# Side-chain substitutions in a minibinder against a secreted protein

The site on this secreted protein posed a mixed chemical problem. An exposed β-strand offered backbone hydrogen bonds, while the aromatic, aliphatic and charged side chains around it called for partners of matching shape and polarity.

Target sequence: MFARSLCGSLLLFVSLAGLAAENPPMHARFLPPDDGQLRQEAPEQQQLIQITEYSVVLGNQRQSNQQPIPITTPTLLRLKGKPLSKGATLAQVLIQFDSEGKSLKKPVYDAGTRTLTLNYPLAQYPALLDLLRNQTVYCQFLAYPNGHVWADLHTGAVRAR

Starting binder, 74 residues: MTYDLKDLFPEELYDNIKFLEELPDGKEIYQVPVGEDEDEDDENEIYVVFAKDKKTGKVRILGLQQYYAKKKKQ

Modelled complex:
Amino acid sequence: MFARSLCGSLLLFVSLAGLAAENPPMHARFLPPDDGQLRQEAPEQQQLIQITEYSVVLGNQRQSNQQPIPITTPTLLRLKGKPLSKGATLAQVLIQFDSEGKSLKKPVYDAGTRTLTLNYPLAQYPALLDLLRNQTVYCQFLAYPNGHVWADLHTGAVRAR
Amino acid sequence: MTYDLKDLFPEELYDNIKFLEELPDGKEIYQVPVGEDEDEDDENEIYVVFAKDKKTGKVRILGLQQYYAKKKKQ
């Protein structure tokens, strides 16, 4: 099960000459672990944005006769952000939550709508909402030529002046 | 916000918590898998990253991560 979870306890690998300007060290802390197979190639897409606003979007489906408003629609968060990495086009993140845990869906970026869609367990909704209310939040998205994908929402040490 | 660890994660996940690093202020950074869907063709994993204050034992959530991988055929 954890054959791929080789510990990334090695020193910070960023700040080497030539590439130090792409991701500040605080964001590199959240990059995928280097398992020797995945990070042999540069990602074909890499985006980093700072989240600037969020909203909760609830489904509203009315039954014509039975008038409780059905709010059983999964909780949805919509995030908007500004690019931090050169060439980033990602503008919006939709986060869907699933309480049943049936099948997790991979992160999907749609360039036409500039939207990244993420799917998390519902159990993580309160923690994510707490982060959004109380911290600066960033989103990283990496897609590799072999079809592997990494996505995260994180806060970290803000670049202190 | 800070939490007790038991309020964030069921105890069955505790053996899966992985130490990542210690920050200069002495807080410890951990990662824990909180969701997983794997078959012969691909793998999806969801993690939470959190900081733990060594003195108080309190935990602060730092992020949510998702890794999707296609498995190589053998």

The binder's fourth strand lay antiparallel to the target's, with binder Leu62, Leu64, Gln66 and Tyr68 pairing through their backbones with target Thr155, Leu153, Ala151 and Val149, respectively. A script chose the substitutions, and each trial applied them to the running best. All structures and binding outcomes were computed, and none was measured. Below, residues belong to the binder unless marked as the target's.

## Trial 1: Asn16→Gln, Glu43→Asp, Gln65→Arg

Gln65, on the pairing strand, hydrogen-bonded to the backbone of target Phe30 and lay against target Trp150 and Asp152. Asn16 and Glu43 made no lasting contact. Predicted binding was preserved in this mutant, and the starting design remained the running best. Arg65 kept the Trp150 contact and bonded to the backbone of target Arg29 instead, suggesting an even exchange between long polar side chains.

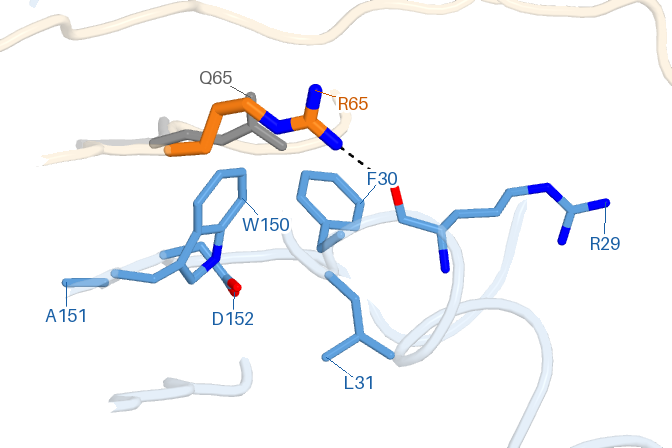
Gln65→Arg near target Arg29, Phe30, Trp150 and Asp152, with the old side chain gray, the new one orange and target residues blue. These views use one predicted model apiece and draw its polar contacts as dashes; some don't hold up in repeat predictions, and the text doesn't count them.

## Trial 2: Lys18→Glu, Asp39→Ser, Glu43→Val

These charged residues, in the first three strands, had no persistent hold on the target. The variant was predicted to be neither stronger nor weaker than the running best and was set aside. The replacements made no steady contact either, which probably explains the indifference to charge.

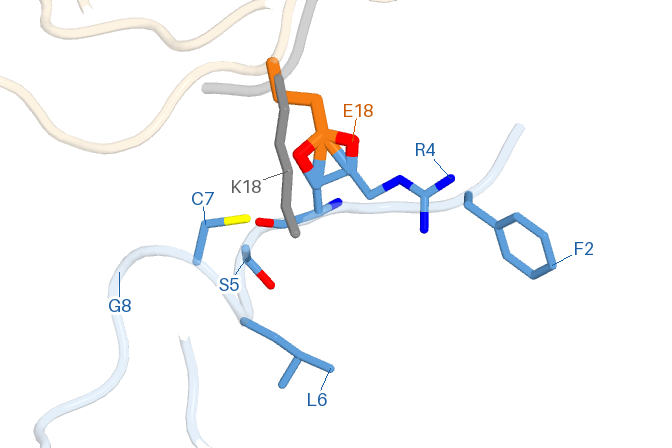
Lys18→Glu with target Phe2, Arg4, Ser5 and Leu6.

## Trial 3: Gly63→Ala

Gly63, within the pairing strand, only grazed target Leu131, Leu153 and His154. The substitution was predicted to leave the binder holding the target more tightly, and this variant became the running best. The new methyl group rested against target Phe30 and His154, and neighboring Leu64 gained contact with target Ala127. Alanine probably filled a small gap beside the rings, and it may also have steadied the strand by being less flexible than glycine.

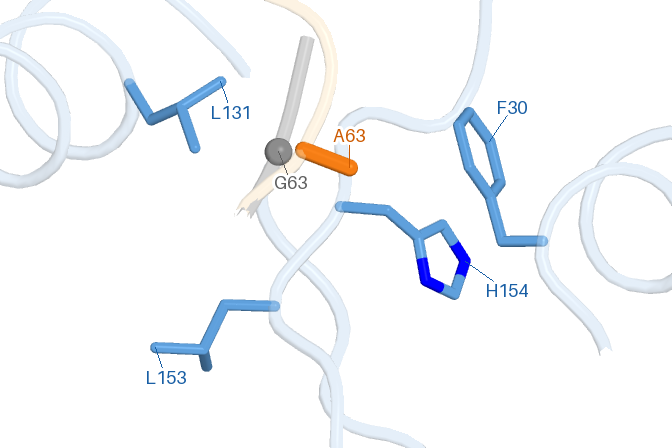
Gly63→Ala among target Phe30, Leu131, Leu153 and His154.

## Trial 4: Lys70→Leu

Lys70, at the end of the pairing strand, made a backbone hydrogen bond to target His148. In the modelled complex, the variant bound as favorably as the running best and was not kept. Leu70 retained the bond and leaned on target Gly147. A bond made by the main chain plausibly depended little on the side chain.

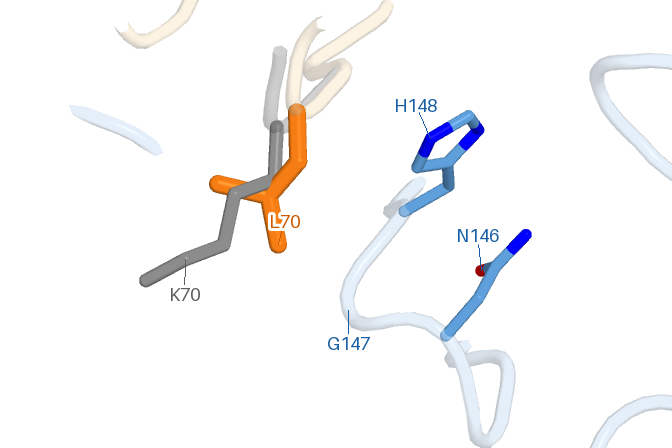
Lys70→Leu beside target Asn146, Gly147 and His148.

## Trial 5: Ile61→Trp, Gln65→Glu, Ala69→Tyr

Ile61 sat against Ala127 and Leu131 on a target helix, Gln65 against target Trp150 and Asp152, and Ala69 against target His148. Predicted binding was diminished, and the mutant was dropped. Each replacement kept those partners, but Met1 and Tyr3 lost contacts with target Asp130, and Asn44 with target Leu104. The bulky rings may have shifted the binder, or Glu65 may have been repelled by Asp152; the trial could not separate these effects.

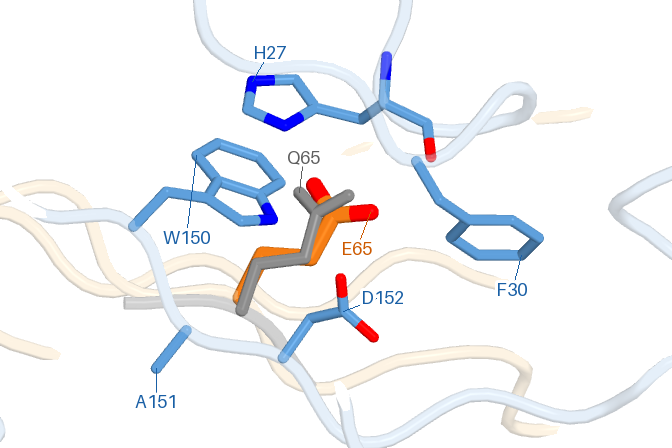
Gln65→Glu near target Phe30, Trp150 and Asp152.

## Trial 6: Met1→Ile, Gln66→Asn, Tyr67→Trp

The backbone of Met1 bonded to target Asp130. Gln66 reached the backbone of target Lys105, and Tyr67 lay on target Leu38 and Trp150. Built from the running best, this variant was computed to bind about equally and was not adopted. Ile1 touched Asp130 without the hydrogen bond, and the shorter Asn66 lost the bond to Lys105 while keeping its strand pairing. Trp67 spread onto target Tyr144, His148 and Val149. The extra aromatic contact either offset the lost bonds or, like them, mattered little.

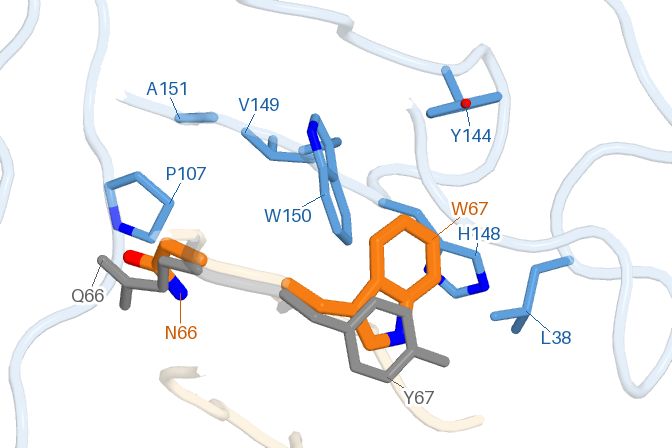
Gln66→Asn and Tyr67→Trp with target Leu38, Pro107, Tyr144, His148 and Trp150.

## Trial 7: Glu21→Ile, Ile29→Glu, Ala69→Arg

Glu21, in the first strand, formed a salt bridge with target Arg29. Ile29 brushed target Val158, and Ala69 touched target His148. The substitutions were predicted to loosen binding and were discarded. Ile21 lost contact, but the binder's new Glu29 took over the salt bridge, and Arg69 stayed on His148. Elsewhere, Tyr3, Leu23 and Val49 lost interactions with target Asp130, Val158 and Phe30, respectively. As in trial 5, a large residue at position 69 accompanied the decline, although a charge at the formerly nonpolar position 29 could also have been responsible.

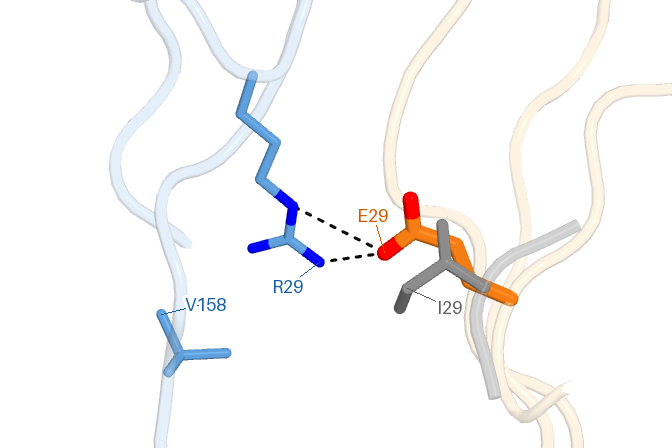
Ile29→Glu in the binder, with target Arg29 and Val158.

## Trial 8: Met1→Lys, Tyr3→Thr, Glu21→Gln

Met1 and Tyr3, in the N-terminal loop, both hydrogen-bonded to target Asp130, while Glu21 paired with target Arg29. In the modelled complex the variant bound as well as the running best, which stayed in place. Lys1 and Thr3 scarcely reached Asp130, and the uncharged Gln21 lost the salt bridge. These polar links appeared dispensable, although new contacts from Leu8 to target Pro126 and from Arg60 to target Asn134 and Gln135 may have compensated.

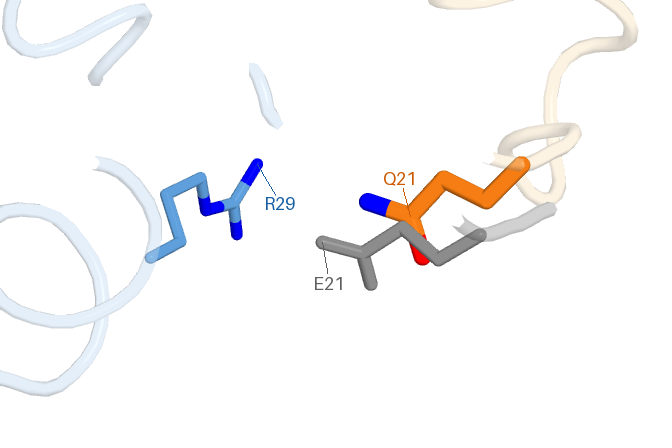
Glu21→Gln beside target Arg29.

## Trial 9: Glu36→Gln, Leu64→Ile, Gln65→Glu

Glu36 skimmed target Leu104. Leu64 nestled among target Tyr120, Gln124, Ala127 and Leu128, and Gln65 lay on target Trp150 and Asp152. Predicted binding was preserved, and the mutant was not carried forward. Gln36 and Glu65 kept the same neighbors. The β-branched Ile64 no longer reached Ala127 or Leu128 but held its backbone bond to target Leu153. Since Glu65 was tolerated here, the aromatic substitutions became the likelier cause of the decline in trial 5.

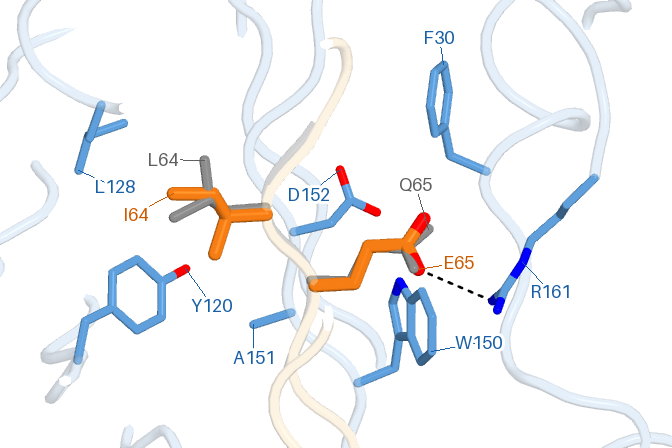
Leu64→Ile and Gln65→Glu with target Phe30, Tyr120, Leu128, Trp150 and Asp152.

## Trial 10: Leu64→Tyr

Leu64 occupied the space between target Tyr120 and the helix bearing target Gln124, Ala127 and Leu128. The variant was predicted to be neither the stronger nor the weaker binder, so leucine stayed. Tyr64 added hydrogen bonds to Gln124 and the backbone of Leu128, while Met1 and Tyr3 lost contacts with target Asp130. With leucine, isoleucine and tyrosine faring alike, the position seemed to accept varied shapes as long as strand pairing and contact with Tyr120 and Gln124 persisted.

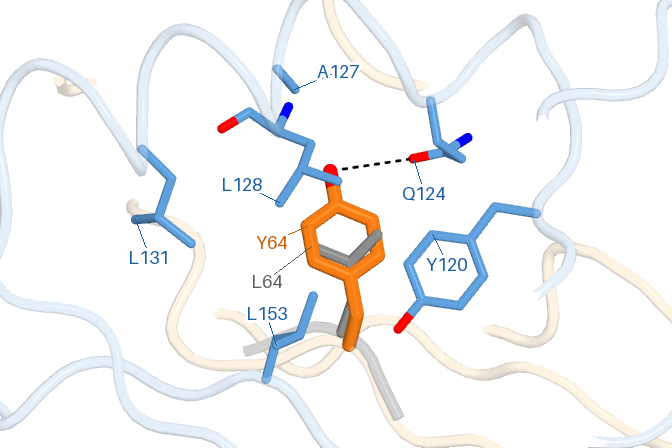
Leu64→Tyr among target Tyr120, Gln124, Ala127 and Leu128.

## Trial 11: Ile61→Val

Ile61 rested on target Ala127 and Leu131. Valine was predicted to leave binding just as tight and was not retained. It reached the same partners despite being one carbon smaller, so a compact branched side chain was apparently enough for this nonpolar patch.

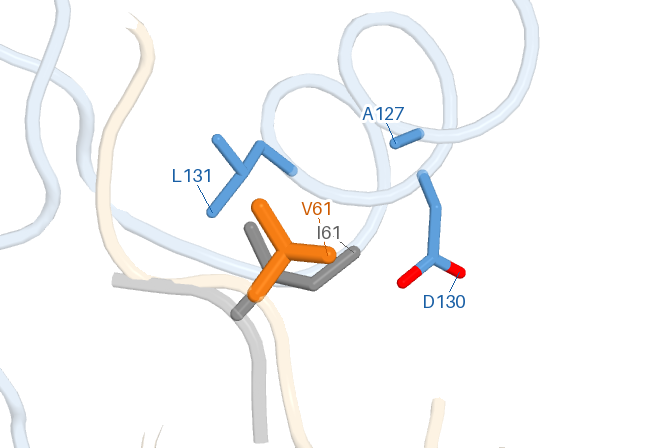
Ile61→Val beside target Ala127, Asp130 and Leu131.

## Trial 12: Met1→Gly, Glu36→Lys, Tyr67→Glu

Met1 bonded to target Asp130 through its backbone, Glu36 grazed target Leu104, and Tyr67 covered target Leu38 and Trp150. In the modelled complex the variant bound more favorably, and it became the running best with all three substitutions. Gly1 kept the backbone bond, Lys36 still only grazed Leu104, and Glu67 touched Trp150 alone. Asn44 gained contact with target Lys106, while Leu23 left target Val158. These contacts did not explain the improvement, and no single substitution could be credited.

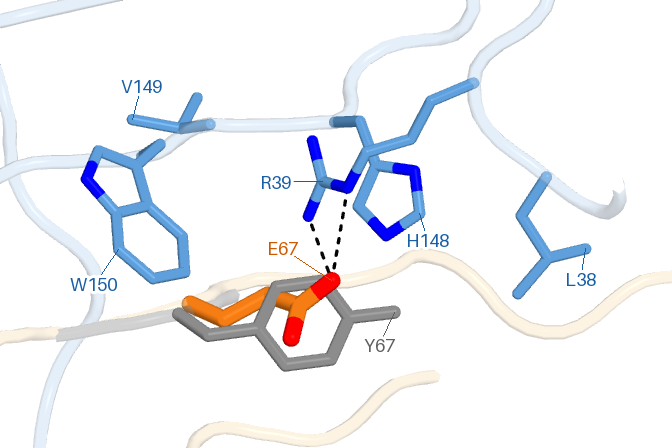
Tyr67→Glu near target Leu38, Arg39, His148 and Trp150.

## Trial 13: Gly35→Ala

Gly35, in the second strand, lightly touched target Leu104. Predicted binding was preserved in the mutant, and glycine stayed. Ala35 only brushed target Leu104 and Pro121. Unlike the methyl group added at position 63, this one seemed to find no snug surface to rest on.

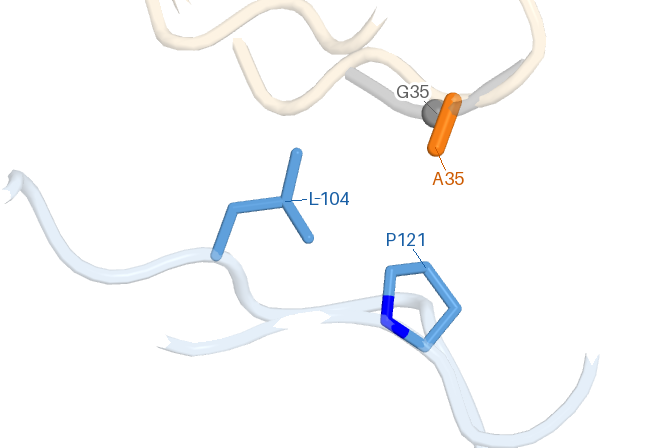
Gly35→Ala beside target Leu104 and Pro121.

## Trial 14: Lys36→Ala, Asn44→Met, Glu67→Lys

Lys36 lay at the fringe of target Leu104. Asn44 bonded to that residue's backbone and touched target Lys106, while Glu67 rested on target Trp150. The variant was computed to match the running best and was set aside. Ala36 remained marginal, and Met44 traded the hydrogen bond for packing along the target loop from Leu104 to Pro107. Lys67 bonded to target Gln37 and touched target Leu38 and Trp150. The tolerated charge reversal suggested that position 67 did not specifically need an acid.

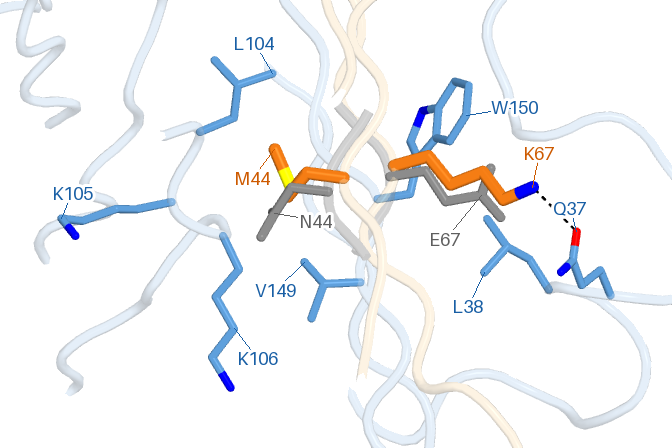
Asn44→Met and Glu67→Lys with target Gln37, Leu38, Leu104, Lys106 and Trp150.

## Trial 15: Asp39→Thr

Asp39, in the second strand, made no lasting target contact. The substitution was predicted to leave binding unchanged and was not kept. Thr39 also stayed clear of the target, like Ser39 in trial 2, consistent with a position outside the interface.

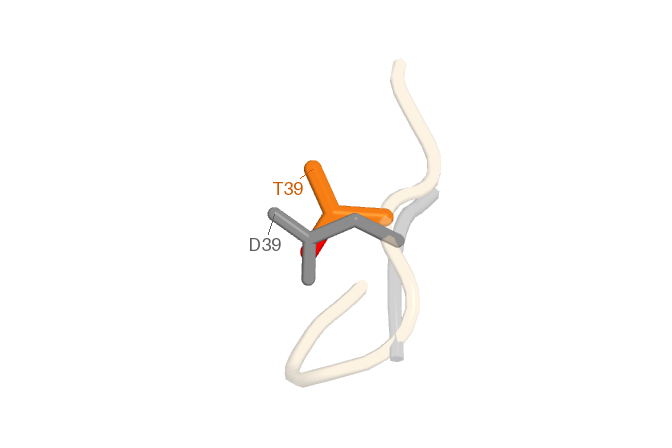
Asp39→Thr, with no target residue near enough to be drawn.

## Trial 16: Glu21→Thr, Gln65→Phe, Gln66→Asn

Glu21 formed the salt bridge with target Arg29, while Gln65 and Gln66 bonded to the backbones of target Phe30 and Lys105, respectively. In the modelled complex the variant bound less favorably than the running best and was dropped. All of those side-chain bonds disappeared. Phe65 pressed on target Phe30, Trp150 and Asp152, while Val49 and Leu62 lost touch with Phe30. Asn66 and loss of the salt bridge had each been tolerated earlier, so suspicion fell on the rigid nonpolar ring at position 65, though the losses may simply have added up.

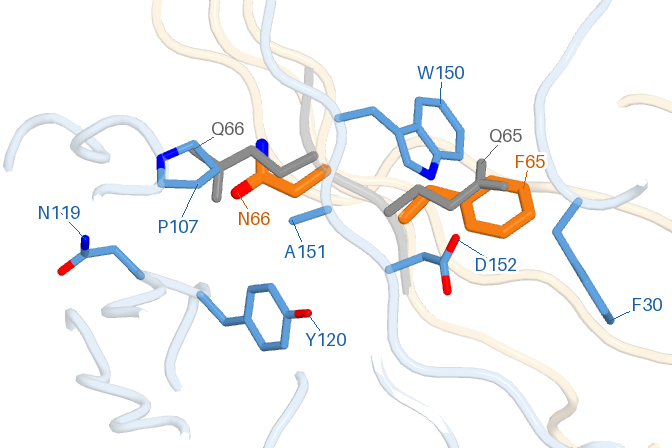
Gln65→Phe and Gln66→Asn with target Phe30, Pro107, Trp150, Ala151 and Asp152.

## Trial 17: Asp4→Pro, Asp25→Asn, Asp42→Gly

Asp4 and Asp25 sat in loops and Asp42 in the third strand, none in steady contact with the target. Predicted binding was preserved, and the running best stood. Asn25 just reached target Arg159 and Ala160, while Pro4 and Gly42 stayed clear. These negative charges were probably too peripheral to matter much.

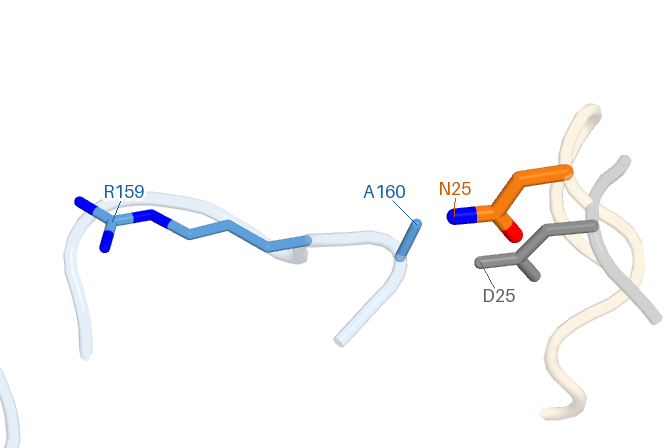
Asp25→Asn near target Arg159 and Ala160.

## The resulting design

The best design overall came from trial 12 and carried Met1→Gly, Glu36→Lys, Gly63→Ala and Tyr67→Glu. It was predicted to bind better than the starting design, with a confidently modelled interface.

Final sequence: GTYDLKDLFPEELYDNIKFLEELPDGKEIYQVPVGKDEDEDDENEIYVVFAKDKKTGKVRILALQQEYAKKKKQ

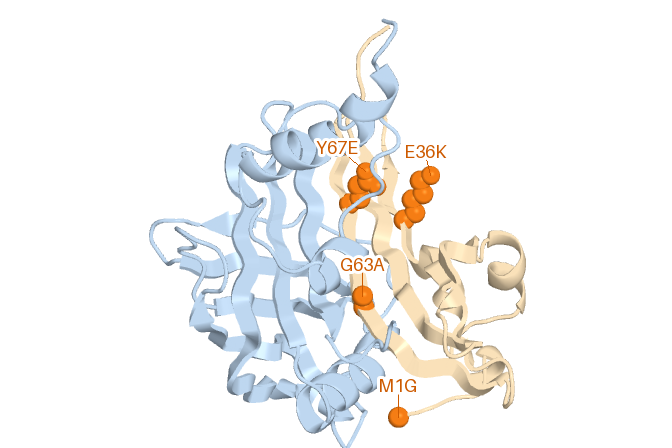
The final complex, with the target pale blue, the binder pale orange and side chains that differ from the start as orange spheres.

## What the target wants from a binder

The predictions favored a strand paired along target Val149 to Thr155 through binder positions 62, 64, 66 and 68. Leu62 and Tyr68, never varied, packed on target Phe30 and Thr155 and on target Lys106 and Val149, respectively. The clearest preference was for alanine over glycine at position 63, against target Phe30 and His154.

Around this core, the models favored isoleucine or valine at 61 and accepted leucine, isoleucine or tyrosine at 64. Position 65 accommodated flexible polar side chains, position 66 either amide, and position 67 aromatic or charged residues. Changing peripheral charges or adding isolated hydrogen bonds generally brought no predicted gain.

The predictions argued against tryptophan at 61, phenylalanine at 65, large residues in place of Ala69, and moving the acid from position 21 to 29. Each of these appeared only alongside other substitutions, so these cautions remained inferences.